Designing a minibinder against Halieaceae FliJ

The site on flagellar FliJ from Halieaceae poses a problem of mixed chemistry. Its helices present aromatic rings, leucines and alanines among glutamines and charged side chains. A binder has to cover the nonpolar patches without stripping water from polar groups that it cannot then satisfy. Our 63-residue minibinder approaches this surface with two helices.

Target sequence: MKRSDRLKQVAGHMSEERDVASRKLVELRAEMDQAEQQLQGLKQYLASYQAELEQIQQEGVSSARLQNYTAFLGQLHEALQQQERKTRNARLMFERQMDVWYQARTHVRAVEKAADRRAVVELHSADKSEQRLQDDLSLYRLAAAKR

Starting binder: SSDEQDLKDFRDQMKTLAEIGLQINKEWAKKARKNILDGFKKQDPKLAEKFKKIYEEAMKELE

Computed backbone of the complex, before any changes:
């Protein structure tokens, strides 16, 4: 097997690894987008709840009911913190996978270029051998004709 | 009545916390529900006792 053929086999395998990384990247992007959507929904819910609490306070509310609303608001803020961590982690996983994919793509391109350069060298070597054979045959035919 | 509104508000809070728990994790939702009930025990123990059945049913459903 020629060196260029071996390099092409390596590039093919690396291309398969790149494609696996690409499919994982699509999955992680979907997870990141979903986490961001959940975060924005929770922010909107919390803002609406806060506005309702402010209205109830203006209308008058017992101390016990105010404390209950405030405790629930505290749990919503805790939920927001949890969702912010989930979203940050999903973004980090996506960014790490972007690096994995980019490295795989770069490696495939490098090996493909090496295979192409080697194939050109191998073709030139074959052409030289063929030219030398044709030159030898021509000299033989010339010699025979004199005879 | 006032008790009926308080029971409805508590039931709604348990439902909301379960929905958020499905997005985040169930252990957070269990902790949040307990924190709210414990807060009622301090502020209004009589009312907290009325919530206990709702709380226990909600915790079973989240399991």
């Amino acid at each position: 097997m020629k060196r260029s053929d071996r390099l092409k086999q390596v590039a093919g395998h690396m291309s398969e690894e790149r494609d696996v990384a690409s499919r994982k990247l699509v999955e992680l992007r979907a997870e990141m987008d979903q986490a961001e959507q959940q975060l924005q929904g929770l922010k909107q819910y919390l803002a609406s709840y806060q506005a309702e609490l402010e209205q109830i306070q203006q209308e008058g509310v017992s101390s016990a009911r105010l404390q209950n609303y405030t405790a629930f608001l505290g749990q919503l803020h805790e939920a927001l913190q949890q969702q912010e961590r989930k979203t940050r982690n999903a973004r980090l996983m996506f960014e790490r996978q972007m690096d994995v994919w980019y490295q795989a793509r770069t490696h495939v391109r490098a090996v493909e270029k090496a295979a192409d350069r080697r194939a050109v060298v191998e073709l030139h070597s074959a052409d030289k051998s063929e030219q030398r054979l044709q030159d030898d045959l021509s000299l033989y035919r010339l010699a025979a004709a004199k005879r | 009545s006032s008790d009926e509104q308080d029971l409805k508000d508590f039931r709604d809070q348990m439902k909301t916390l379960a929905e958020i728990g499905l997005q985040i994790n169930k252990e957070w939702a269990k902790k949040a529900r307990k924190n709210i009930l414990d807060g009622f025990k301090k502020q209004d123990p009589k009312l907290a006792e009325k919530f206990k059945k709702i709380y226990e049913e909600a915790m079973k459903e989240l399991e």

All structures and binding effects here are computed predictions, and none should be taken as an experimental finding. Each variant makes one swap in the binder and is compared with the working design, the best one up to that point.

1. The modeled complex suggests that Gln43Asn tightens binding relative to the starting design. In the binder's second helix, Gln43 lies against the target's Ala64 and Gln67 and hydrogen-bonds to the latter. Asparagine keeps the amide on a shorter stem and only grazes Gln67. A less flexible side chain may cost less to hold in place, but the contacts themselves do not explain the gain. Asn43 enters the working design.

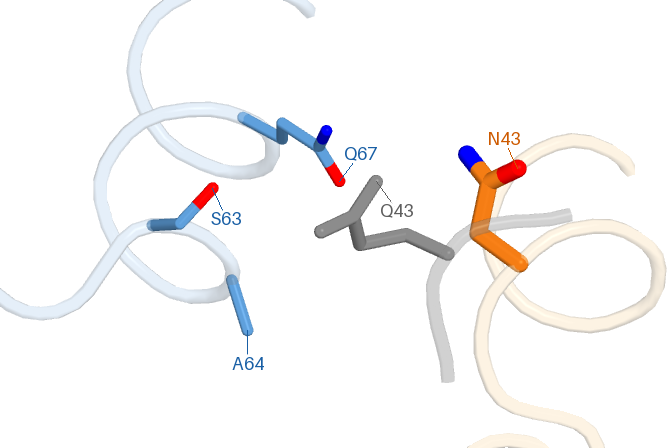
Gln43Asn beside the target's Ser63, Ala64 and Gln67, with the old side chain gray, the new one orange and target residues blue. Dashes in these pictures mark polar contacts in a single prediction; a bond that most other predictions lack is treated as absent in the text.

2. Asp9Glu seems to leave predicted affinity intact. Asp9, in the binder's first helix, forms a salt bridge with the target's Arg65 and both hydrogen-bonds to and rests against Tyr69. Glutamate keeps the polar interactions while giving up the close packing, so either length of acid appears to serve. We keep Asp9.

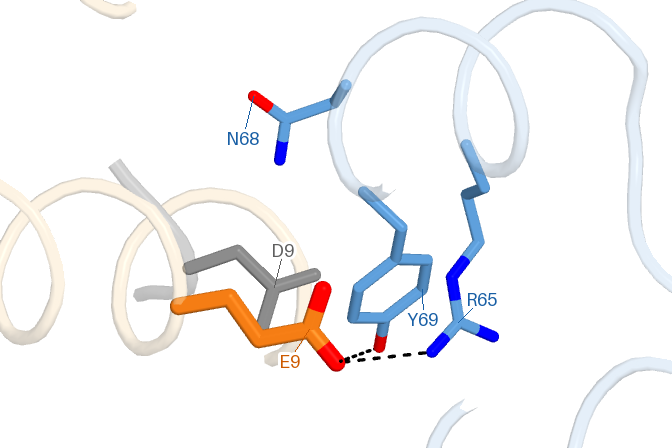
Asp9Glu with the target's Arg65, Asn68 and Tyr69.

3. Grafting Ala32Asn onto the working design is predicted to loosen its grip sharply. Ala32, in the second helix, sets its methyl group against the target's Gln75. With asparagine, the complex cannot be modeled reliably, so there are no new contacts to trust. I suspect that the space is too tight for a larger side chain, and asparagine is also a poorer helix former. Ala32 stays.

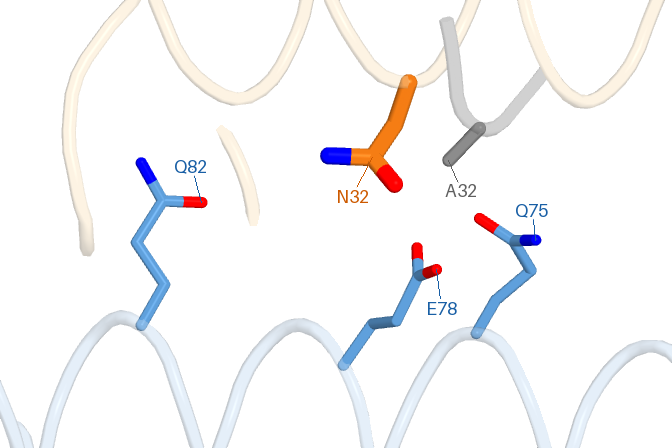
Ala32Asn near the target's Gln75, Glu78 and Gln82.

4. In the model, Gln13Leu weakens binding greatly. Gln13, in the first helix, lies against the target's Phe72. Leucine keeps that contact and reaches Tyr49, but the binder settles into a different position. Its Ile20 trades the target's Leu42 for Tyr45, and its Gln23 loses both Gln38 and Lys86. New contacts from binder Gln5 to Arg65 and Ile24 to Gln38 apparently fail to compensate. A locally sensible hydrophobic swap can evidently upset the wider fit, and we retain Gln13.

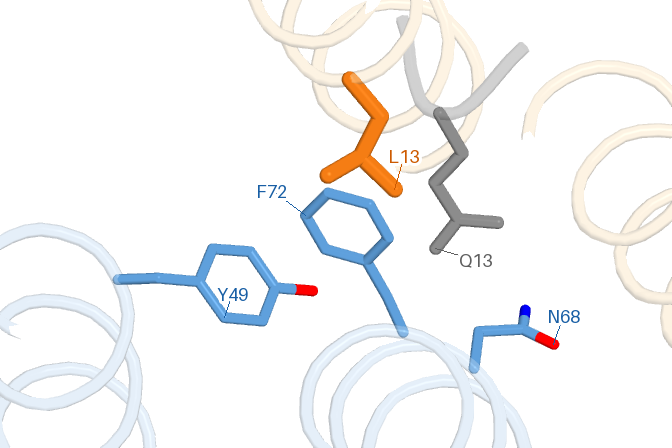
Gln13Leu with the target's Tyr49, Asn68 and Phe72.

5. Asn43Ile appears to diminish the computed affinity. Where asparagine only brushes the target's Gln67, isoleucine sits against both Gln67 and Ala64. The added contact comes from a branched hydrocarbon that cannot hydrogen-bond, which may be a poor match for these partly polar surroundings. Asn43 remains.

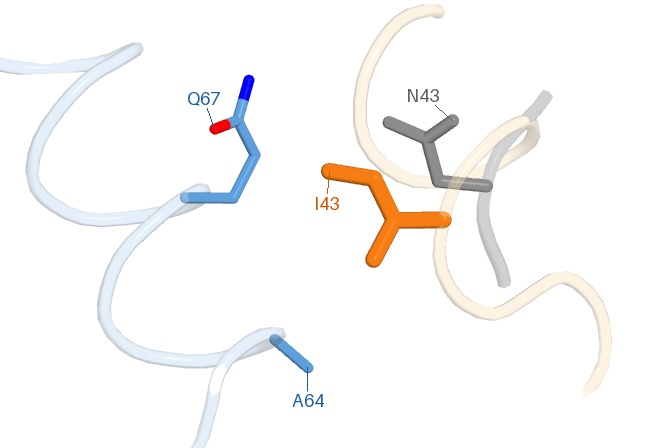
Asn43Ile beside the target's Ala64 and Gln67.

6. Putting Asn43Lys into the working design loosens its predicted hold. Lysine lies along the target's Gln67, making fuller contact than asparagine, but its charge finds no salt bridge. With glutamine, isoleucine and lysine all behind asparagine, I infer that this position prefers a short, neutral, polar side chain. Again we keep Asn43.

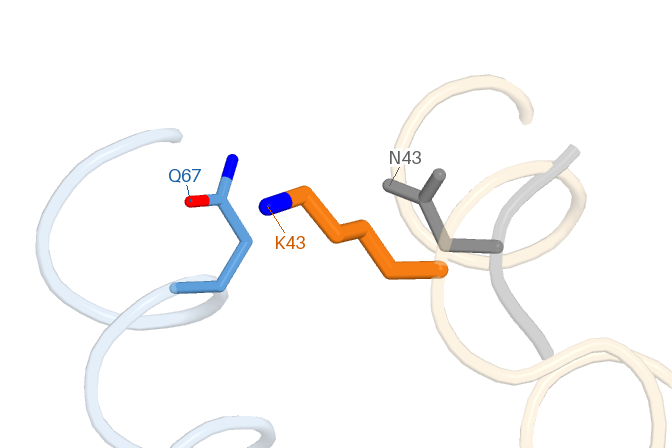
Asn43Lys next to the target's Gln67.

7. The modeled complex indicates that Gly39Thr strengthens binding. Gly39, in the second helix, has no side chain and makes no lasting contact with the target. Threonine reaches the target's Ala71. Elsewhere, binder Ser2 and Gln5 engage Arg65, and Ile24 meets Gln83. Threonine probably fills a small gap, and replacing a flexible glycine may also steady the helix. The working design now carries Thr39 along with Asn43.

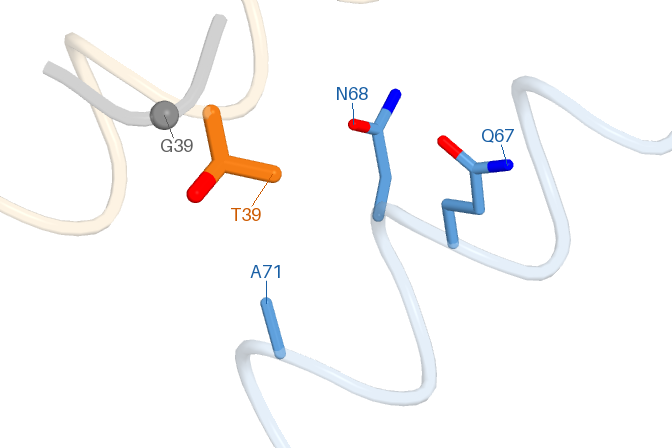
Gly39Thr with the target's Gln67, Asn68 and Ala71.

8. Leu17Phe seems to cut predicted affinity severely. Leu17, in the first helix, touches the target's Phe72, and the larger ring extends to Gln75 and Leu76 as well. Binder Asp9 gains a salt bridge to Arg65 and Thr16 a hydrogen bond to Tyr45, but Trp28 loses Gln75 and Ser2 lets go of Arg65. The likely trouble is crowding in the middle of the interface. Leu17 stays.

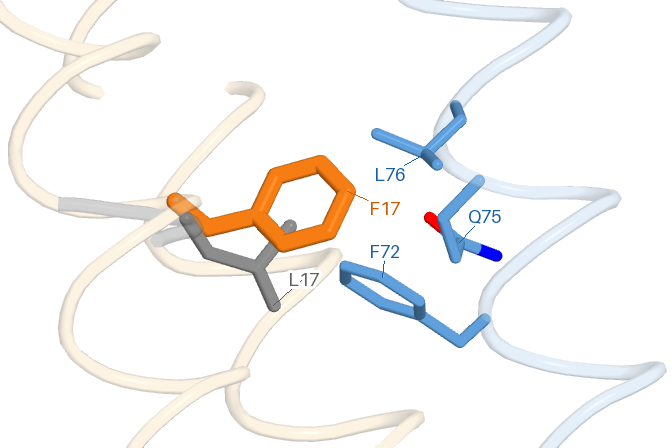
Leu17Phe against the target's Phe72, Gln75 and Leu76.

9. Adding Glu19Asp leaves the modeled grip essentially unchanged. Neither acid at this first-helix position makes a persistent contact with the target. The swap preserves charge and only shortens the side chain, so the interface has little to respond to. We keep Glu19.

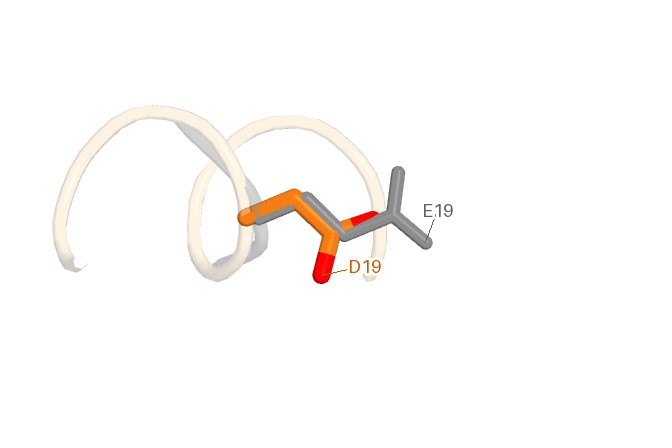
Glu19Asp, with no target residue close enough to be drawn.

10. The model suggests that Ala32Arg loosens binding drastically. Alanine simply rests on the target's Gln75, whereas arginine hydrogen-bonds to it and also lies against Glu78, forming a salt bridge. Around it, however, binder Ile24 loses Gln83, Trp28 loses Gln75 and Ile36 loses Ala71. Taken with the asparagine result, this suggests that a small residue here lets its neighbors sit close, which is worth more than a new ion pair. Ala32 is retained.

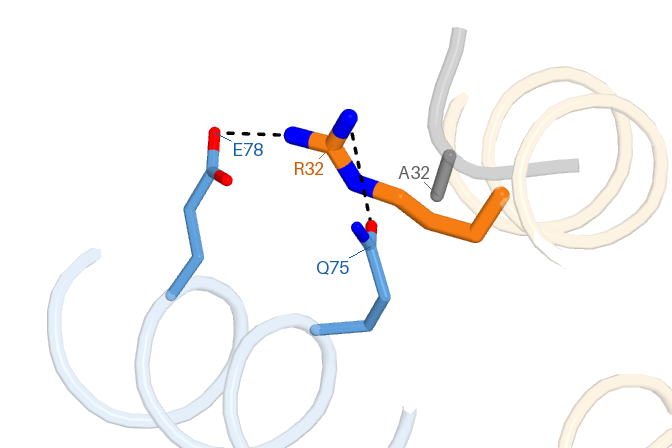
Ala32Arg with the target's Gln75 and Glu78.

11. Phe40Trp appears to preserve the computed affinity. Phe40, in the second helix, covers the target's Asn68, and tryptophan does the same while reaching Tyr69. Binder Trp28 gains a hydrogen bond to Glu78, while Gln5 slips off Arg65. There seems to be room for a larger ring but no clear reward, so Phe40 stays.

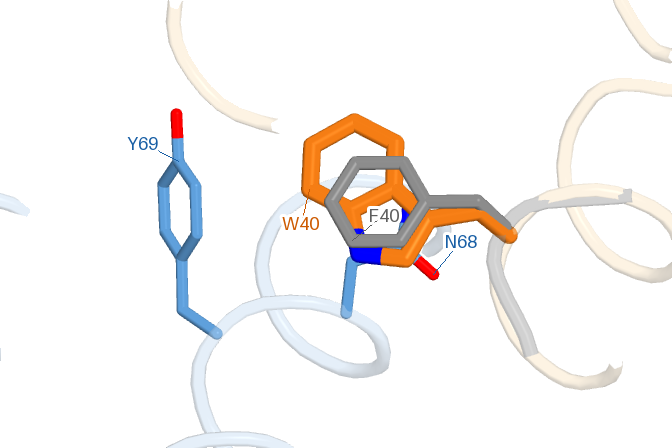
Phe40Trp beside the target's Asn68 and Tyr69.

12. Introducing Gln5Lys makes little difference to the predicted grip. Both side chains, near the start of the first helix, lie against the target's Arg65. A positive charge beside arginine might seem unwelcome, but lysine can probably offer its methylenes while pointing its amine toward water. We keep Gln5.

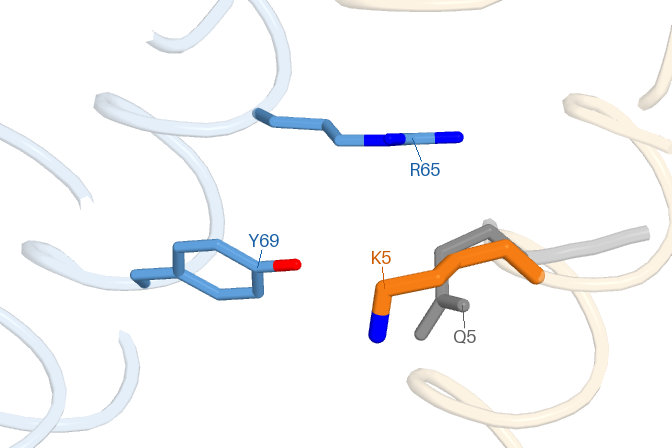
Gln5Lys near the target's Arg65 and Tyr69.

13. According to the model, Ile36Val does not appreciably change binding. Ile36, in the second helix, fits against the target's Ala71, Phe72 and Gln75. Valine, one carbon smaller, only skims the last two, and binder Ile24 and Trp28 lose Gln83 and Gln75, respectively. The contacts do not explain why this costs so little, particularly as the same outlying losses accompany Ala32Arg. Ile36 remains.

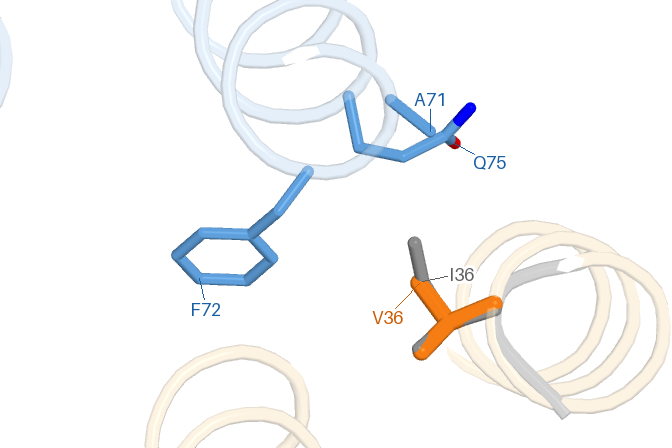
Ile36Val with the target's Ala71, Phe72 and Gln75.

14. Phe40Leu seems to lower the expected affinity. Leucine still meets the target's Asn68, as phenylalanine does. Binder Ser2 and Gln5 lose Arg65, while Asp6, Thr16 and Asp44 add contacts to Arg65, Tyr45 and Ala64, respectively. Since tryptophan is tolerated and leucine is not, a broad aromatic face may be what suits the flat amide of Asn68. We retain Phe40.

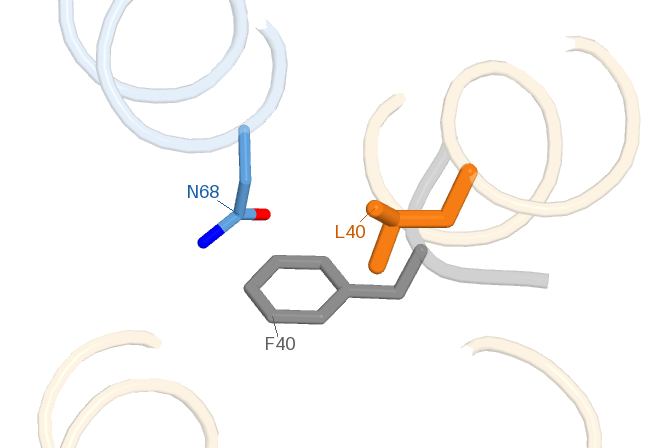
Phe40Leu next to the target's Asn68.

15. Grafting on Asp44Asn leaves the predicted hold about where it is. This residue sits in the loop after the second helix, and neither acid nor amide stays in contact with the target. Farther away, Arg65 exchanges binder Ser2 and Asp6 for Asp9, and binder Glu19 and Ile20 pick up Tyr45. The charge at position 44 appears dispensable, but with nothing gained, Asp44 stays.

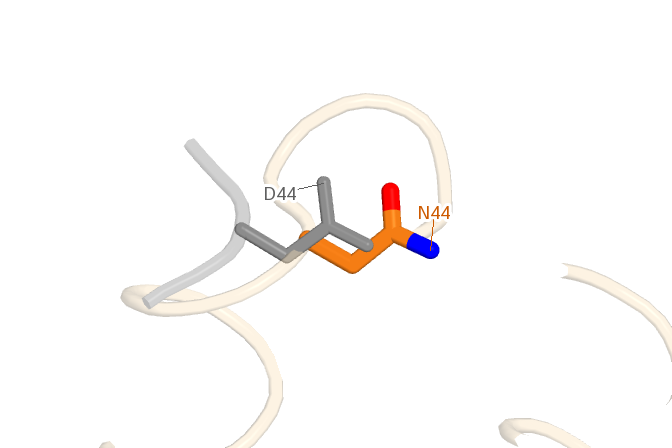
Asp44Asn, with no target residue near enough to be shown.

16. The modeled complex suggests that Leu17Val leaves binding much the same. Valine makes only glancing contact with the target's Phe72, where leucine sits firmly, and binder Ile36 loses Ala71 and Gln75. Set beside the phenylalanine variant, this implies that position 17 forgives a little empty space far more readily than extra bulk. We keep Leu17.

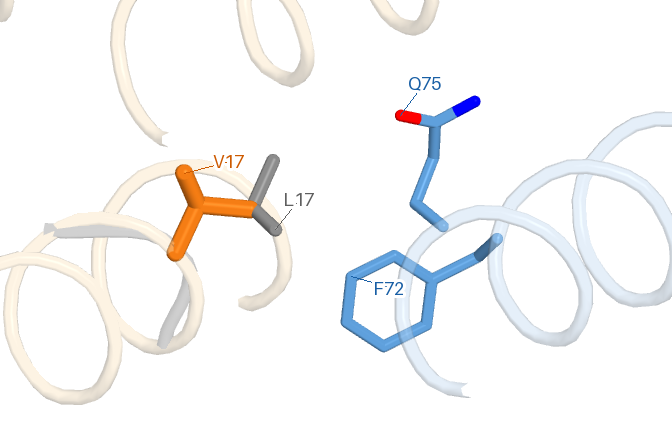
Leu17Val with the target's Phe72 and Gln75.

17. Gln23Met appears to leave computed affinity intact. Gln23, in the first helix, lies against the target's Gln38 and has a backbone hydrogen bond with Lys86. With methionine, the backbone bond goes to Gln38 instead, and contact spreads to Gly41 and Leu42. The rearrangements around Arg65 and Tyr45 seen with Asp44Asn recur. The added nonpolar contact may simply balance what is lost, and Gln23 stays.

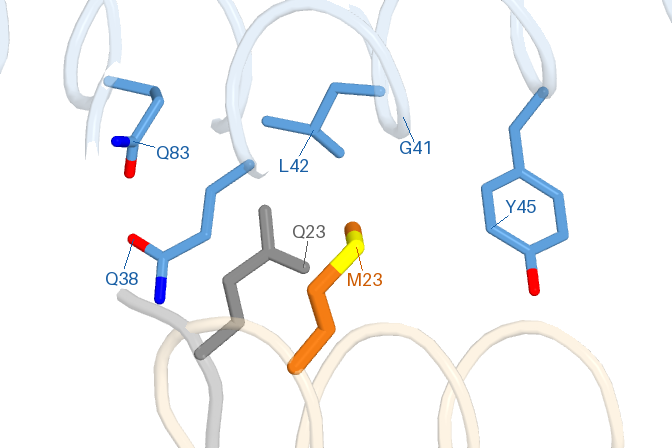
Gln23Met among the target's Gln38, Gly41, Leu42, Tyr45 and Gln83.

18. Placing Ser2His in the working design leaves its modeled grip unchanged. At the start of the first helix, serine and histidine both hydrogen-bond to the target's Arg65, partly through the backbone, although binder Ile24 loses Gln83 in the variant. Either polar side chain seems adequate at this end of the interface, and we keep Ser2.

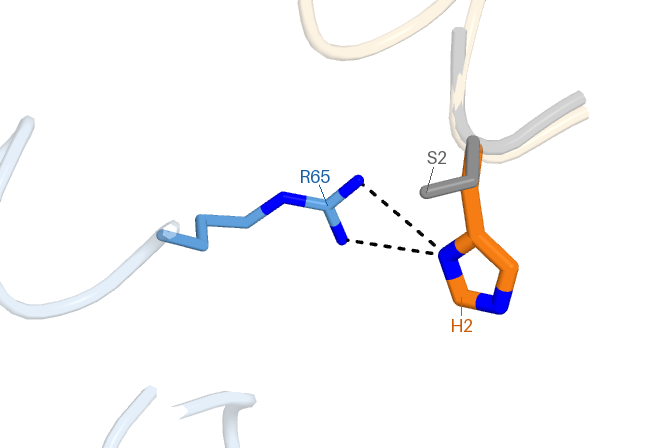
Ser2His beside the target's Arg65.

The best design overall combines Gln43Asn and Gly39Thr. It is predicted to bind far better than the starting design, and its interface is modeled with confidence. In this complex, binder Asn43 rests against the target's Ala64 and hydrogen-bonds to Asn68, which fits the inferred preference for a short amide.

Final binder: SSDEQDLKDFRDQMKTLAEIGLQINKEWAKKARKNILDTFKKNDPKLAEKFKKIYEEAMKELE

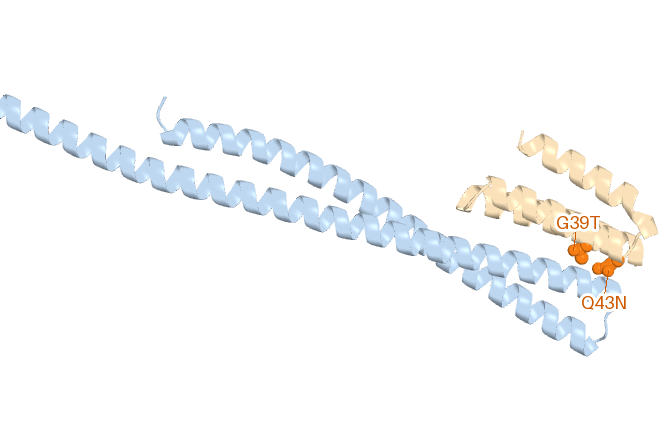
The whole final complex, with the target pale blue, the binder pale orange and the side chains that differ from the start as orange spheres.

The predictions favor a binder that surrounds the target's Phe72 without crowding it, using positions 13, 16, 17 and 36. Glutamine is preferred to leucine at 13, while 17 and 36 suit modest aliphatic side chains, with valine tolerated at either. Binder Ile20, Ile24 and Trp28 extend this surface over the target's Leu42, Ala79 and Gln82. They and Thr16 are never varied, so their importance is inferred from contacts alone.

Along the second helix, the models favor alanine at 32 against the target's Gln75, threonine over glycine at 39 against Ala71, an aromatic ring at 40 over Asn68, and asparagine at 43. Around the target's Arg65 and Tyr69, binder positions 2, 5, 6 and 9 supply polar and acidic partners, with some freedom in the choice. Positions 19, 23 and 44 also accept the swaps tried.

The heaviest predicted penalties come from enlarging Ala32, putting phenylalanine at 17 or putting leucine at 13. Leucine at 40 and isoleucine or lysine at 43 are also disfavored. Several of these swaps add contacts locally, so a new contact is best judged by how the rest of the binder sits once it is made.